# Minibinder variants against the N-glycosidase YbiA

The target was the N-glycosidase YbiA from Pseudomonadota, in a sequence that may represent one domain of the protein. The site considered here consisted of a helical surface and the loops around it.

Target sequence: MDTIYFYDPRRGEFCFLSNLHPRPLVFAGTEYDTPEHAFQVEKALSPRMKNWLKQAPTPELAAVAGDALTEEETVPDWANICVEVMSSIVRAKFDGAEDLKQCLLATGDRKLAECSPIDGEVARFWGEYQGQGENRLGKILMALRAAYRSEK

Starting minibinder, 75 residues: MELTEEEKKLVEEVRKALEEFYKEVKEKNVKDPDEKVELRVEAKLIKEQVPKIPNYEKEFSEAKKIVDEIVELLQ

Predicted starting complex, target first:
């Protein structure tokens, strides 16, 4: 089975699959610079920190800042809701971008997997490292692709 | 793969910067929760100057250890 591995948010045919791809989206009525910004804003508990994250100059900074939040600074029960939150954000990204939706559909039935060059819990949770991991982001993308294909 | 002399210098400079930052954070004894988050982010950004390719794993691990100590001070 052919697999599309993606990682670099700015280069390559499949960079649009990355949460860090610089394409604005509207999620829950708010415009974000990238899906990564939206995800980290949802993670932060306080309105002040949400605003700070929303204004991060790059998605990489938003990711670093979200990683720096303590449990007390994070929305309760985040570990159990984060996949659903990510799924909703990813749907909003593609619902609002017909060109990206068509690119997603053009991946056909190929497996999609984010492949980090560095191992870690986050890398294996959302994607894969050297073919190993939960690939949660890839699964979200493939489920969305299937949903779009079934729509008329 | 061995590090170049320029890469070794960069790794040493990052480690020194983190050690100096640790001392500054310890002296400040920060109480403001928002300032604590900002300082944790700064520590992580200093570490990001170390290349994230597999042949730097030892240096990446050492920098991460110092960052974890800074984070502990800023809990």
């Amino acid at each position: 089975m052919d697999t599309i591995y993606f990682y670099d948010p700015r280069r390559g045919e499949f960079c649009f699959l990355s949460n860090l791809h610089p394409r604005p989206l509207v999620f829950a009525g708010t415009e974000y610079d990238t899906p990564e910004h939206a995800f980290q804003v949802e993670k932060a508990l306080s309105p002040r920190m949400k605003n700070w994250l929303k204004q991060a100059p790059t998605p990489e900074l938003a990711a670093v800042a979200g990683d720096a939040l303590t449990e007390e600074e994070t929305v309760p029960d985040w570990a159990n809701i984060c996949v659903e939150v990510m799924s909703s954000i990813v749907r909003a990204k593609f619902d609002g971008a017909e060109d990206l939706k068509q690119c997603l559909l053009a991946t056909g039935d190929r497996k999609l997997a984010e492949c980090s060059p560095i191992d870690g819990e986050v890398a294996r949770f959302w994607g894969e490292y050297q073919g190993q991991g939960e690939n949660r982001l890839g699964k979200i993308l493939m489920a969305l692709r299937a949903a779009y294909r079934s729509e008329k | 793969m061995e590090l170049t002399e320029e890469e070794k210098k960069l790794v040493e400079e990052v480690r020194k910067a983190l050690e100096e930052f640790y001392k500054e954070v310890k002296e400040k004894n920060v109480k403001d929760p928002d300032e604590k988050v900002e300082l944790r982010v700064e520590a992580k950004l200093i570490k990001e100057q170390v290349p994230k390719i597999p042949n730097y794993e030892k240096e990446f691990s050492e920098a991460k250890k110092i960052v974890d100590e800074i984070v502990e001070l800023l809990q």

All structures and binding effects described here were computed, and none was measured. Each mutant was built from, and compared with, the best design up to that point, called the reference. The first reference was the starting design, which the modelling could not place reliably on the target.

## Binder helix 2 and its neighbours

With Lys44→Ile in place in binder helix 2, predicted binding stayed about level. The edit exchanged a long, positively charged side chain for a branched hydrophobic one. Neither version had a dependable position on the target, so no contacts could be compared, and the edit was not kept.

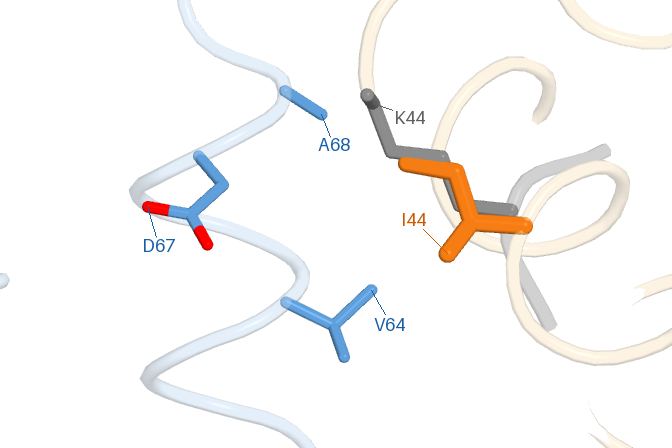
Binder edit Lys44→Ile, with the old side chain in gray, the new one in orange, and target Val64, Asp67 and Ala68 in blue. Dashes in these pictures mark polar contacts in a single prediction; the description keeps to bonds found in a majority of the models.

The mutant carrying Phe21→Leu and Arg40→Lys showed a loss of predicted affinity. Binder helix 1 gave up an aromatic ring, while helix 2 kept its charge but lost arginine's broad hydrogen-bonding group. The complex remained uncertain, and the loss could not be assigned to either edit.

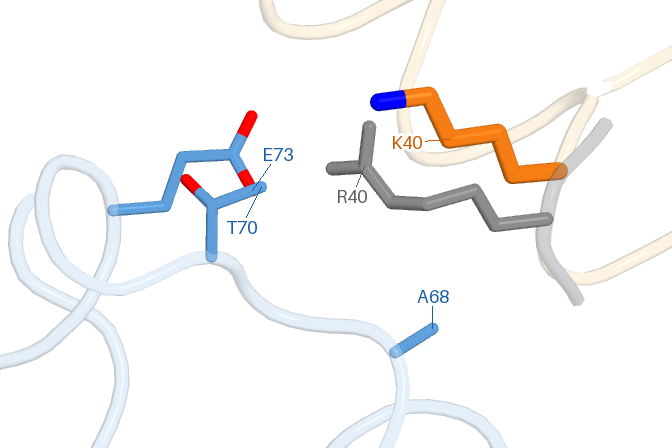
Binder edit Arg40→Lys, with target Ala68, Thr70 and Glu73.

When Lys44→Asn and Pro54→Thr were introduced into the reference, modelled binding declined. Asparagine generally suits a helix less well than lysine, and removing a loop proline adds flexibility. Either might have loosened the binder, but there were no trustworthy contacts to explain the result.

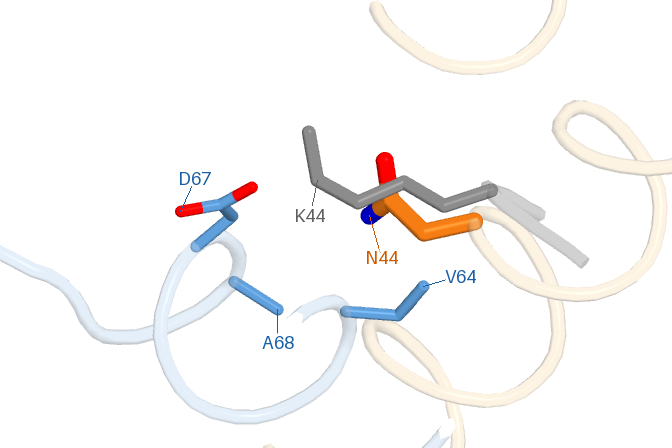
Binder edit Lys44→Asn, with target Val64, Asp67 and Ala68.

Predicted affinity after Asp34→Glu stood roughly level with that of the reference. This helix 2 edit preserved the negative charge and lengthened the side chain by one carbon. The extra reach did not settle the binder on the target, and Asp34 was retained.

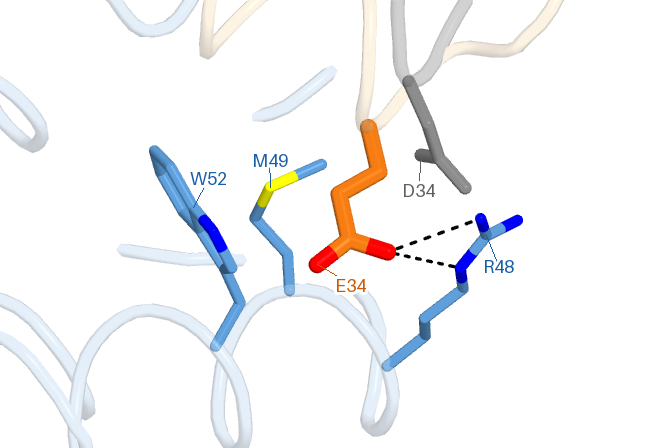
Binder edit Asp34→Glu, with target Arg48, Met49 and Trp52.

The takeaway for Lys44→Leu was that computed binding held steady. Leucine is more comfortable in a helix than isoleucine, yet it too left the binder's placement unresolved. Neither aliphatic replacement at position 44 was enough to define an interface.

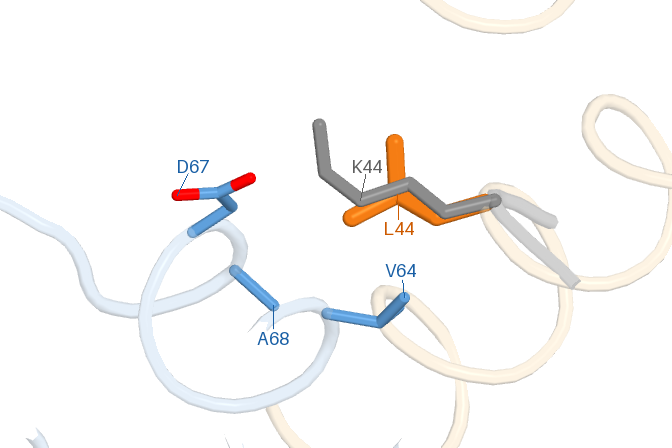
Binder edit Lys44→Leu, with target Val64, Asp67 and Ala68.

Under Arg40→Lys and Lys44→Arg, the interface was predicted to become weaker. The two basic residues of binder helix 2 had traded places, leaving net charge unchanged. Side-chain shape or position therefore seemed to matter, although neither model was certain enough to show how.

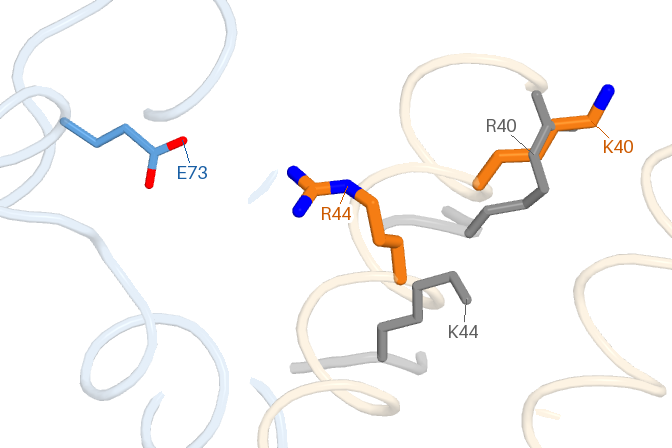
Binder edits Lys44→Arg and Arg40→Lys, with target Glu73 and the old binder laid onto the new pose.

With Pro33→His and Arg40→Tyr in place, predicted binding fell. Both edits put aromatic rings into binder helix 2, one replacing a rigid proline and the other a positive charge. No reliable contacts emerged, and the two effects could not be separated.

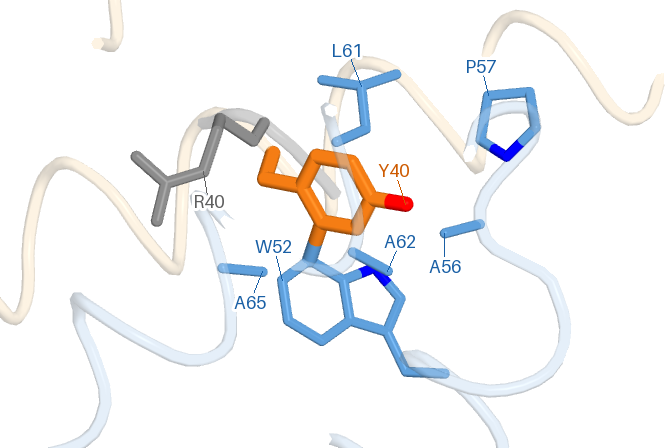
Binder edit Arg40→Tyr, with target residues including Trp52, Leu61 and Ala65, and the old binder laid onto the new pose.

The mutant combining Lys44→Trp and Lys52→Pro lost predicted affinity. It added a bulky ring to binder helix 2 and restricted the backbone of the following loop. Its position on the target was still undetermined, so contacts offered no explanation.

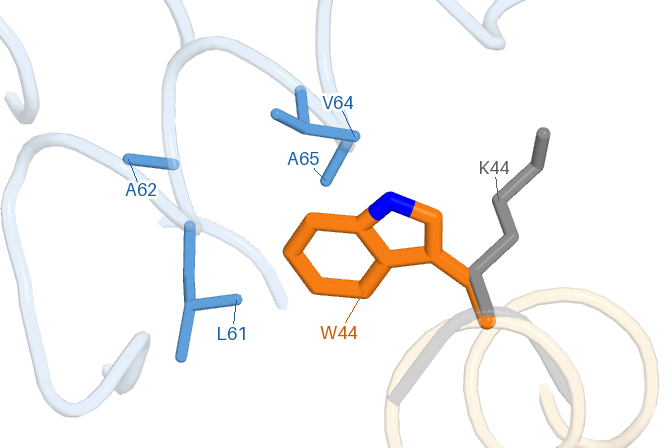
Binder edit Lys44→Trp, with target Leu61, Ala62, Val64 and Ala65, and the old binder laid onto the new pose.

When Pro33→Leu and Glu57→Trp were introduced, computed binding declined. The edits added hydrophobic surface to binder helices 2 and 3 without producing a well-defined complex. Like the preceding mutants, this one was set aside, and the starting design remained the reference.

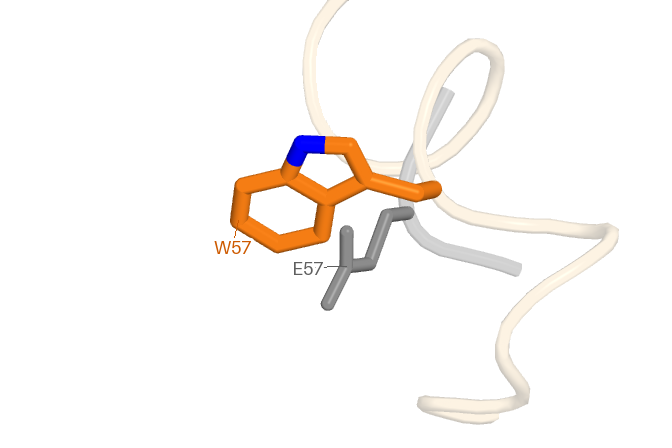
Binder edit Glu57→Trp, with the old binder laid onto the new pose and no target residue close enough to draw.

## Position 37 of binder helix 2

Predicted affinity after Val37→Trp stood far above that of the reference. The binder now took up a well-defined position, with Trp37 nestled against target Met49, Trp52, Leu53, Ala65, Ala68 and Leu69. It also formed a hydrogen bond to the backbone of target Ala65.

The chemistry suggested why. Small alanines beside larger hydrophobic residues can leave room for a broad, flat ring, and valine was probably too short to fill that space. Tryptophan also carries a ring NH that can donate a hydrogen bond and help fix its orientation. This mutant became the reference.

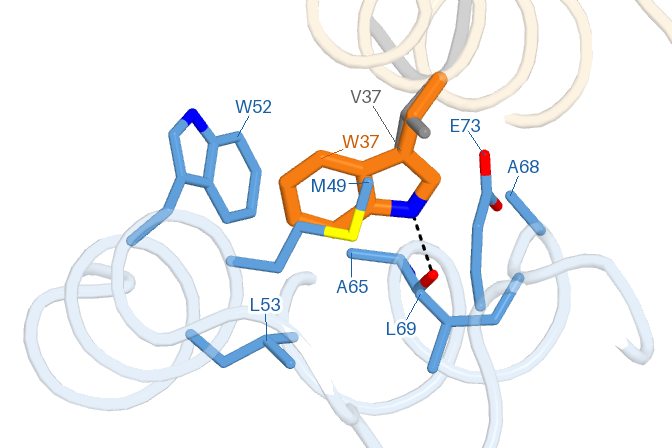
Binder edit Val37→Trp, with target residues including Met49, Trp52, Leu53, Ala65, Ala68 and Leu69.

The takeaway for Trp37→Ala was that predicted binding deteriorated sharply. A methyl group could reproduce neither the ring's hydrophobic contacts nor its hydrogen bond to target Ala65, and the binder no longer had a reliable placement. Since alanine favors helices, the loss pointed to the missing side chain more than to a damaged helix. Trp37 was kept.

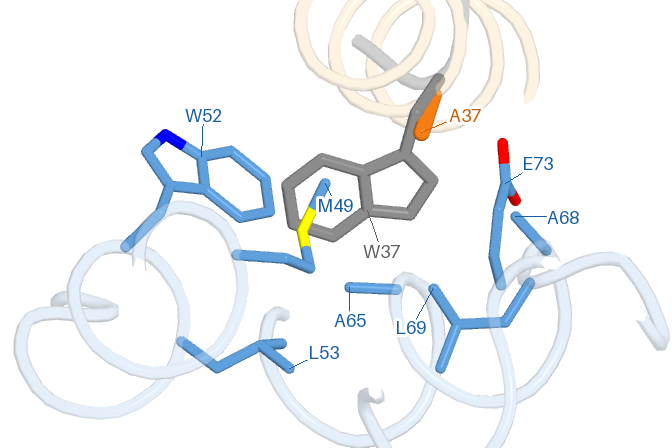
Binder edit Trp37→Ala, with target residues including Met49, Trp52, Leu53 and Ala65.

Under Trp37→Ser and Glu48→Leu, the modelled interface became far weaker, and the binder's position was again uncertain. Binder Glu48, farther along helix 2, had only grazed target Val64, whereas Trp37 had been extensively engaged. Replacing the ring with a small polar group was the likelier cause, given the alanine result, though this mutant did not isolate it. Both edits were dropped.

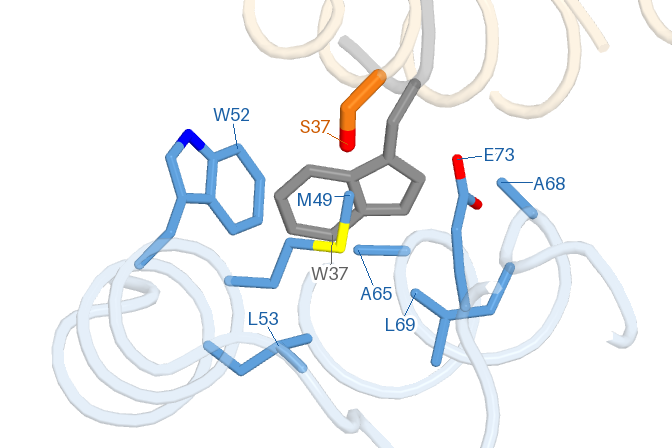
Binder edit Trp37→Ser, with target residues including Met49, Trp52 and Ala65, and the mutant laid onto the earlier design's pose.

## Charged positions along the interface

With Arg40→Leu in place, predicted binding fell steeply. In the reference, binder Arg40 formed a salt bridge with target Glu73 and a hydrogen bond to the backbone of target Ala68. A leucine side chain could make neither, and the complex became ill-defined even with Trp37 present. The ring apparently needed these polar contacts one helical turn away, and Arg40 stayed.

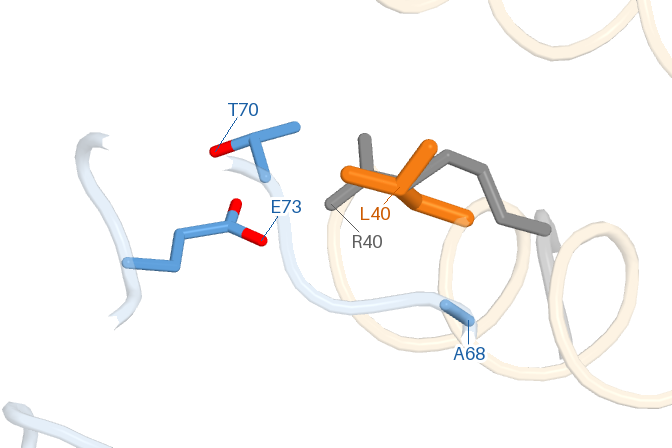
Binder edit Arg40→Leu, with target Ala68, Thr70 and Glu73, and the mutant laid onto the earlier design's pose.

The mutant carrying Glu38→Gln and Gln75→Lys gained predicted affinity. In binder helix 2, Glu38 had made only glancing contact with target Trp52, while Gln38 rested against it. A neutral amide is less costly to shield from water than a carboxylate, which may have allowed the closer fit. At the binder's C terminus, residue 75 just brushed target Thr70 both before and after.

The contacts thus pointed toward position 38, but both edits also made the binder less negative, and neither was tested alone. They were carried forward together in the new reference.

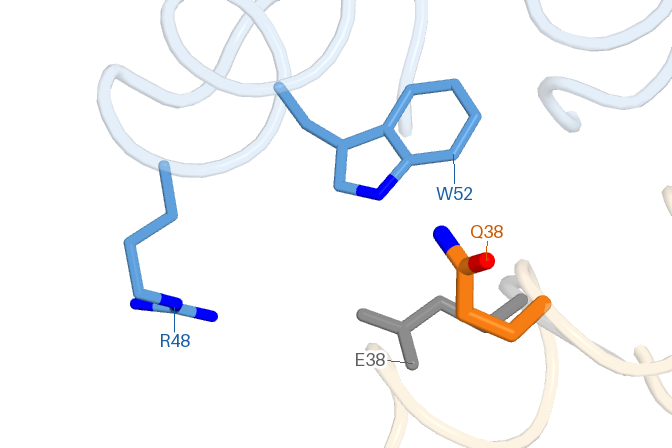
Binder edit Glu38→Gln, with target Arg48 and Trp52.

When Asp34→Ile and Ile53→Lys were introduced into that reference, modelled binding held steady. Binder position 34 exchanged its salt bridge with target Arg48 for packing against Arg48 and Met49. Binder loop residue 53 remained at the fringe of target Ile118, and binder Lys44 lost its packing against target Asp67. The gains and losses may have roughly cancelled, and neither edit was kept.

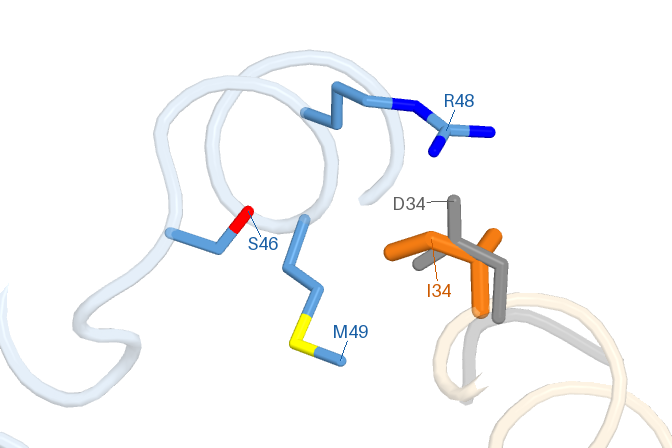
Binder edit Asp34→Ile, with target Ser46, Arg48 and Met49.

Predicted affinity after Lys44→Asn, this time alone, stood below that of the reference. Binder Lys44 had lain along target Val64, Asp67 and Ala68 and formed a salt bridge with Asp67. The shorter, neutral asparagine retained only the Val64 contact, and new packing between binder Glu48 and target Val64 did not make up the difference.

Lysine was retained, its long stem and charged tip apparently suiting this mixed surface. Isoleucine and leucine had carried no clear predicted cost here, but they were tried in the starting design, which may have had no stable salt bridge to lose.

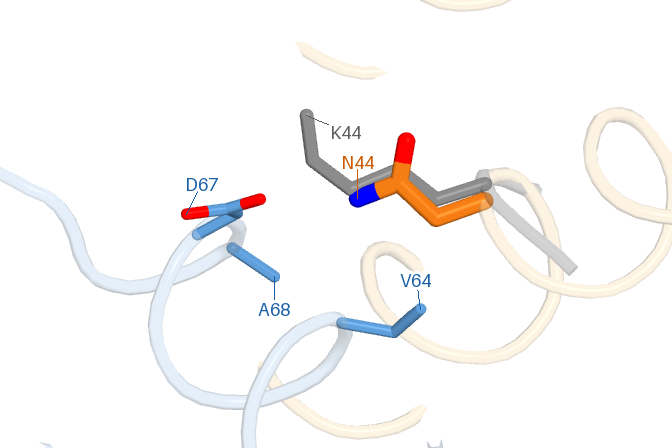
Binder edit Lys44→Asn, with target Val64, Asp67 and Ala68.

## Binder helix 3 and the salt bridges of helix 2

The takeaway for Ser61→Lys with Ala63→Leu was that predicted binding improved. Neither position in binder helix 3 made a persistent contact with the target before or after, so the contacts did not explain the gain. Lysine favors helices more than serine does, and leucine might have improved packing within the binder, but both ideas remained conjecture. The pair entered the reference together.

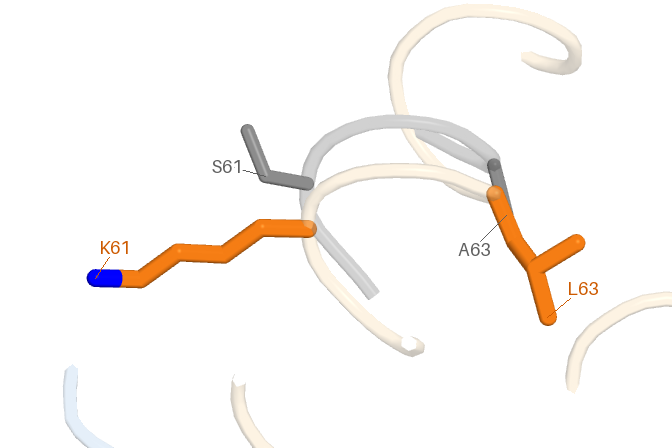
Binder edits Ser61→Lys and Ala63→Leu, with no target residue close enough to draw.

Under Asp34→Ser and Arg40→Phe, the interface was predicted to become far weaker. The edits removed the charges that had paired with target Arg48 and Glu73, along with the group that had hydrogen-bonded to the target Ala68 backbone. The binder could no longer be placed with confidence. Losing Arg40 was the more plausible cause, since leucine there had been very costly alone and position 34 had tolerated other residues, but a contribution from Ser34 could not be excluded. The reference was unchanged.

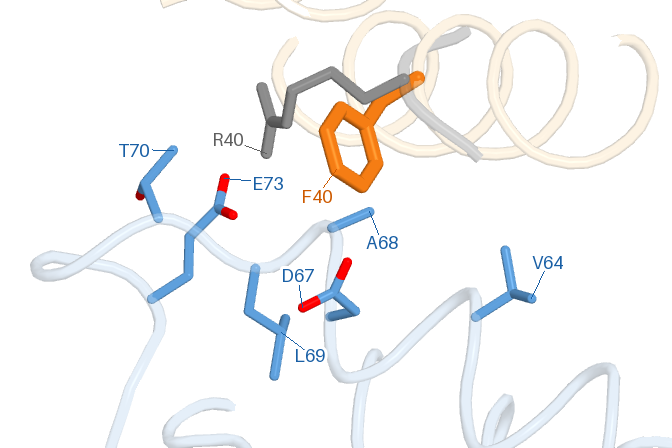
Binder edit Arg40→Phe, with target residues including Ala68, Thr70 and Glu73, and the mutant laid onto the earlier design's pose.

## The interface as a whole

The best design overall carried Val37→Trp, Glu38→Gln, Ser61→Lys, Ala63→Leu and Gln75→Lys. Its predicted binding was far better than that of the start, and its interface was modelled with confidence.

Final sequence: MELTEEEKKLVEEVRKALEEFYKEVKEKNVKDPDEKWQLRVEAKLIKEQVPKIPNYEKEFKELKKIVDEIVELLK

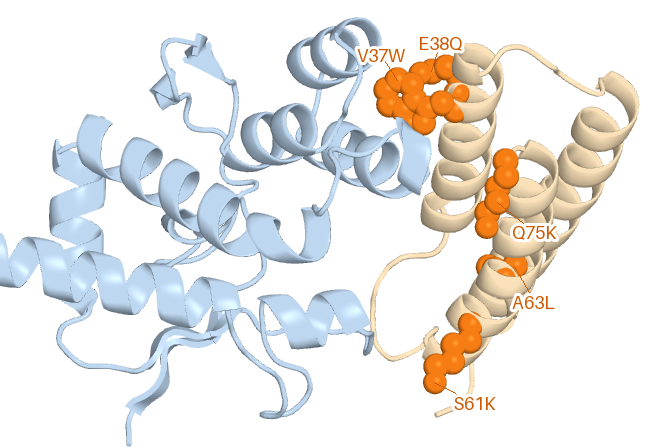
The whole final complex, with the target in pale blue, the binder in pale orange, and side chains that differ from the start as orange spheres.

The predictions favored a binder that presented helix 2 to YbiA, with a large aromatic anchor supported by long, positively charged side chains. Tryptophan at binder position 37 covered the hydrophobic patch around target Met49, Trp52, Leu53 and Leu69 and hydrogen-bonded to the Ala65 backbone. Arginine at 40 reached target Glu73 and the Ala68 backbone, while lysine at 44 combined packing with a salt bridge to target Asp67.

Around these, the preferred design had a neutral glutamine at 38 against target Trp52, a benefit seen only together with binder Lys75. Binder Lys61 and Leu63 were likewise favored only as a pair. Position 34 appeared to accept either an acid paired with target Arg48 or a hydrophobic residue against Arg48 and Met49. Binder Val41 met target Ala65, binder Leu45 met target Leu61 and Val64, and binder Glu57 hydrogen-bonded to target Tyr129, though none of these was edited alone.

Above all, the predictions argued against a small side chain at 37 or a hydrophobic replacement for arginine at 40, and less strongly against a short, neutral asparagine at 44. They favored hydrophobic bulk where the target offered a nonpolar patch, and positive charge with enough reach where it offered acidic residues.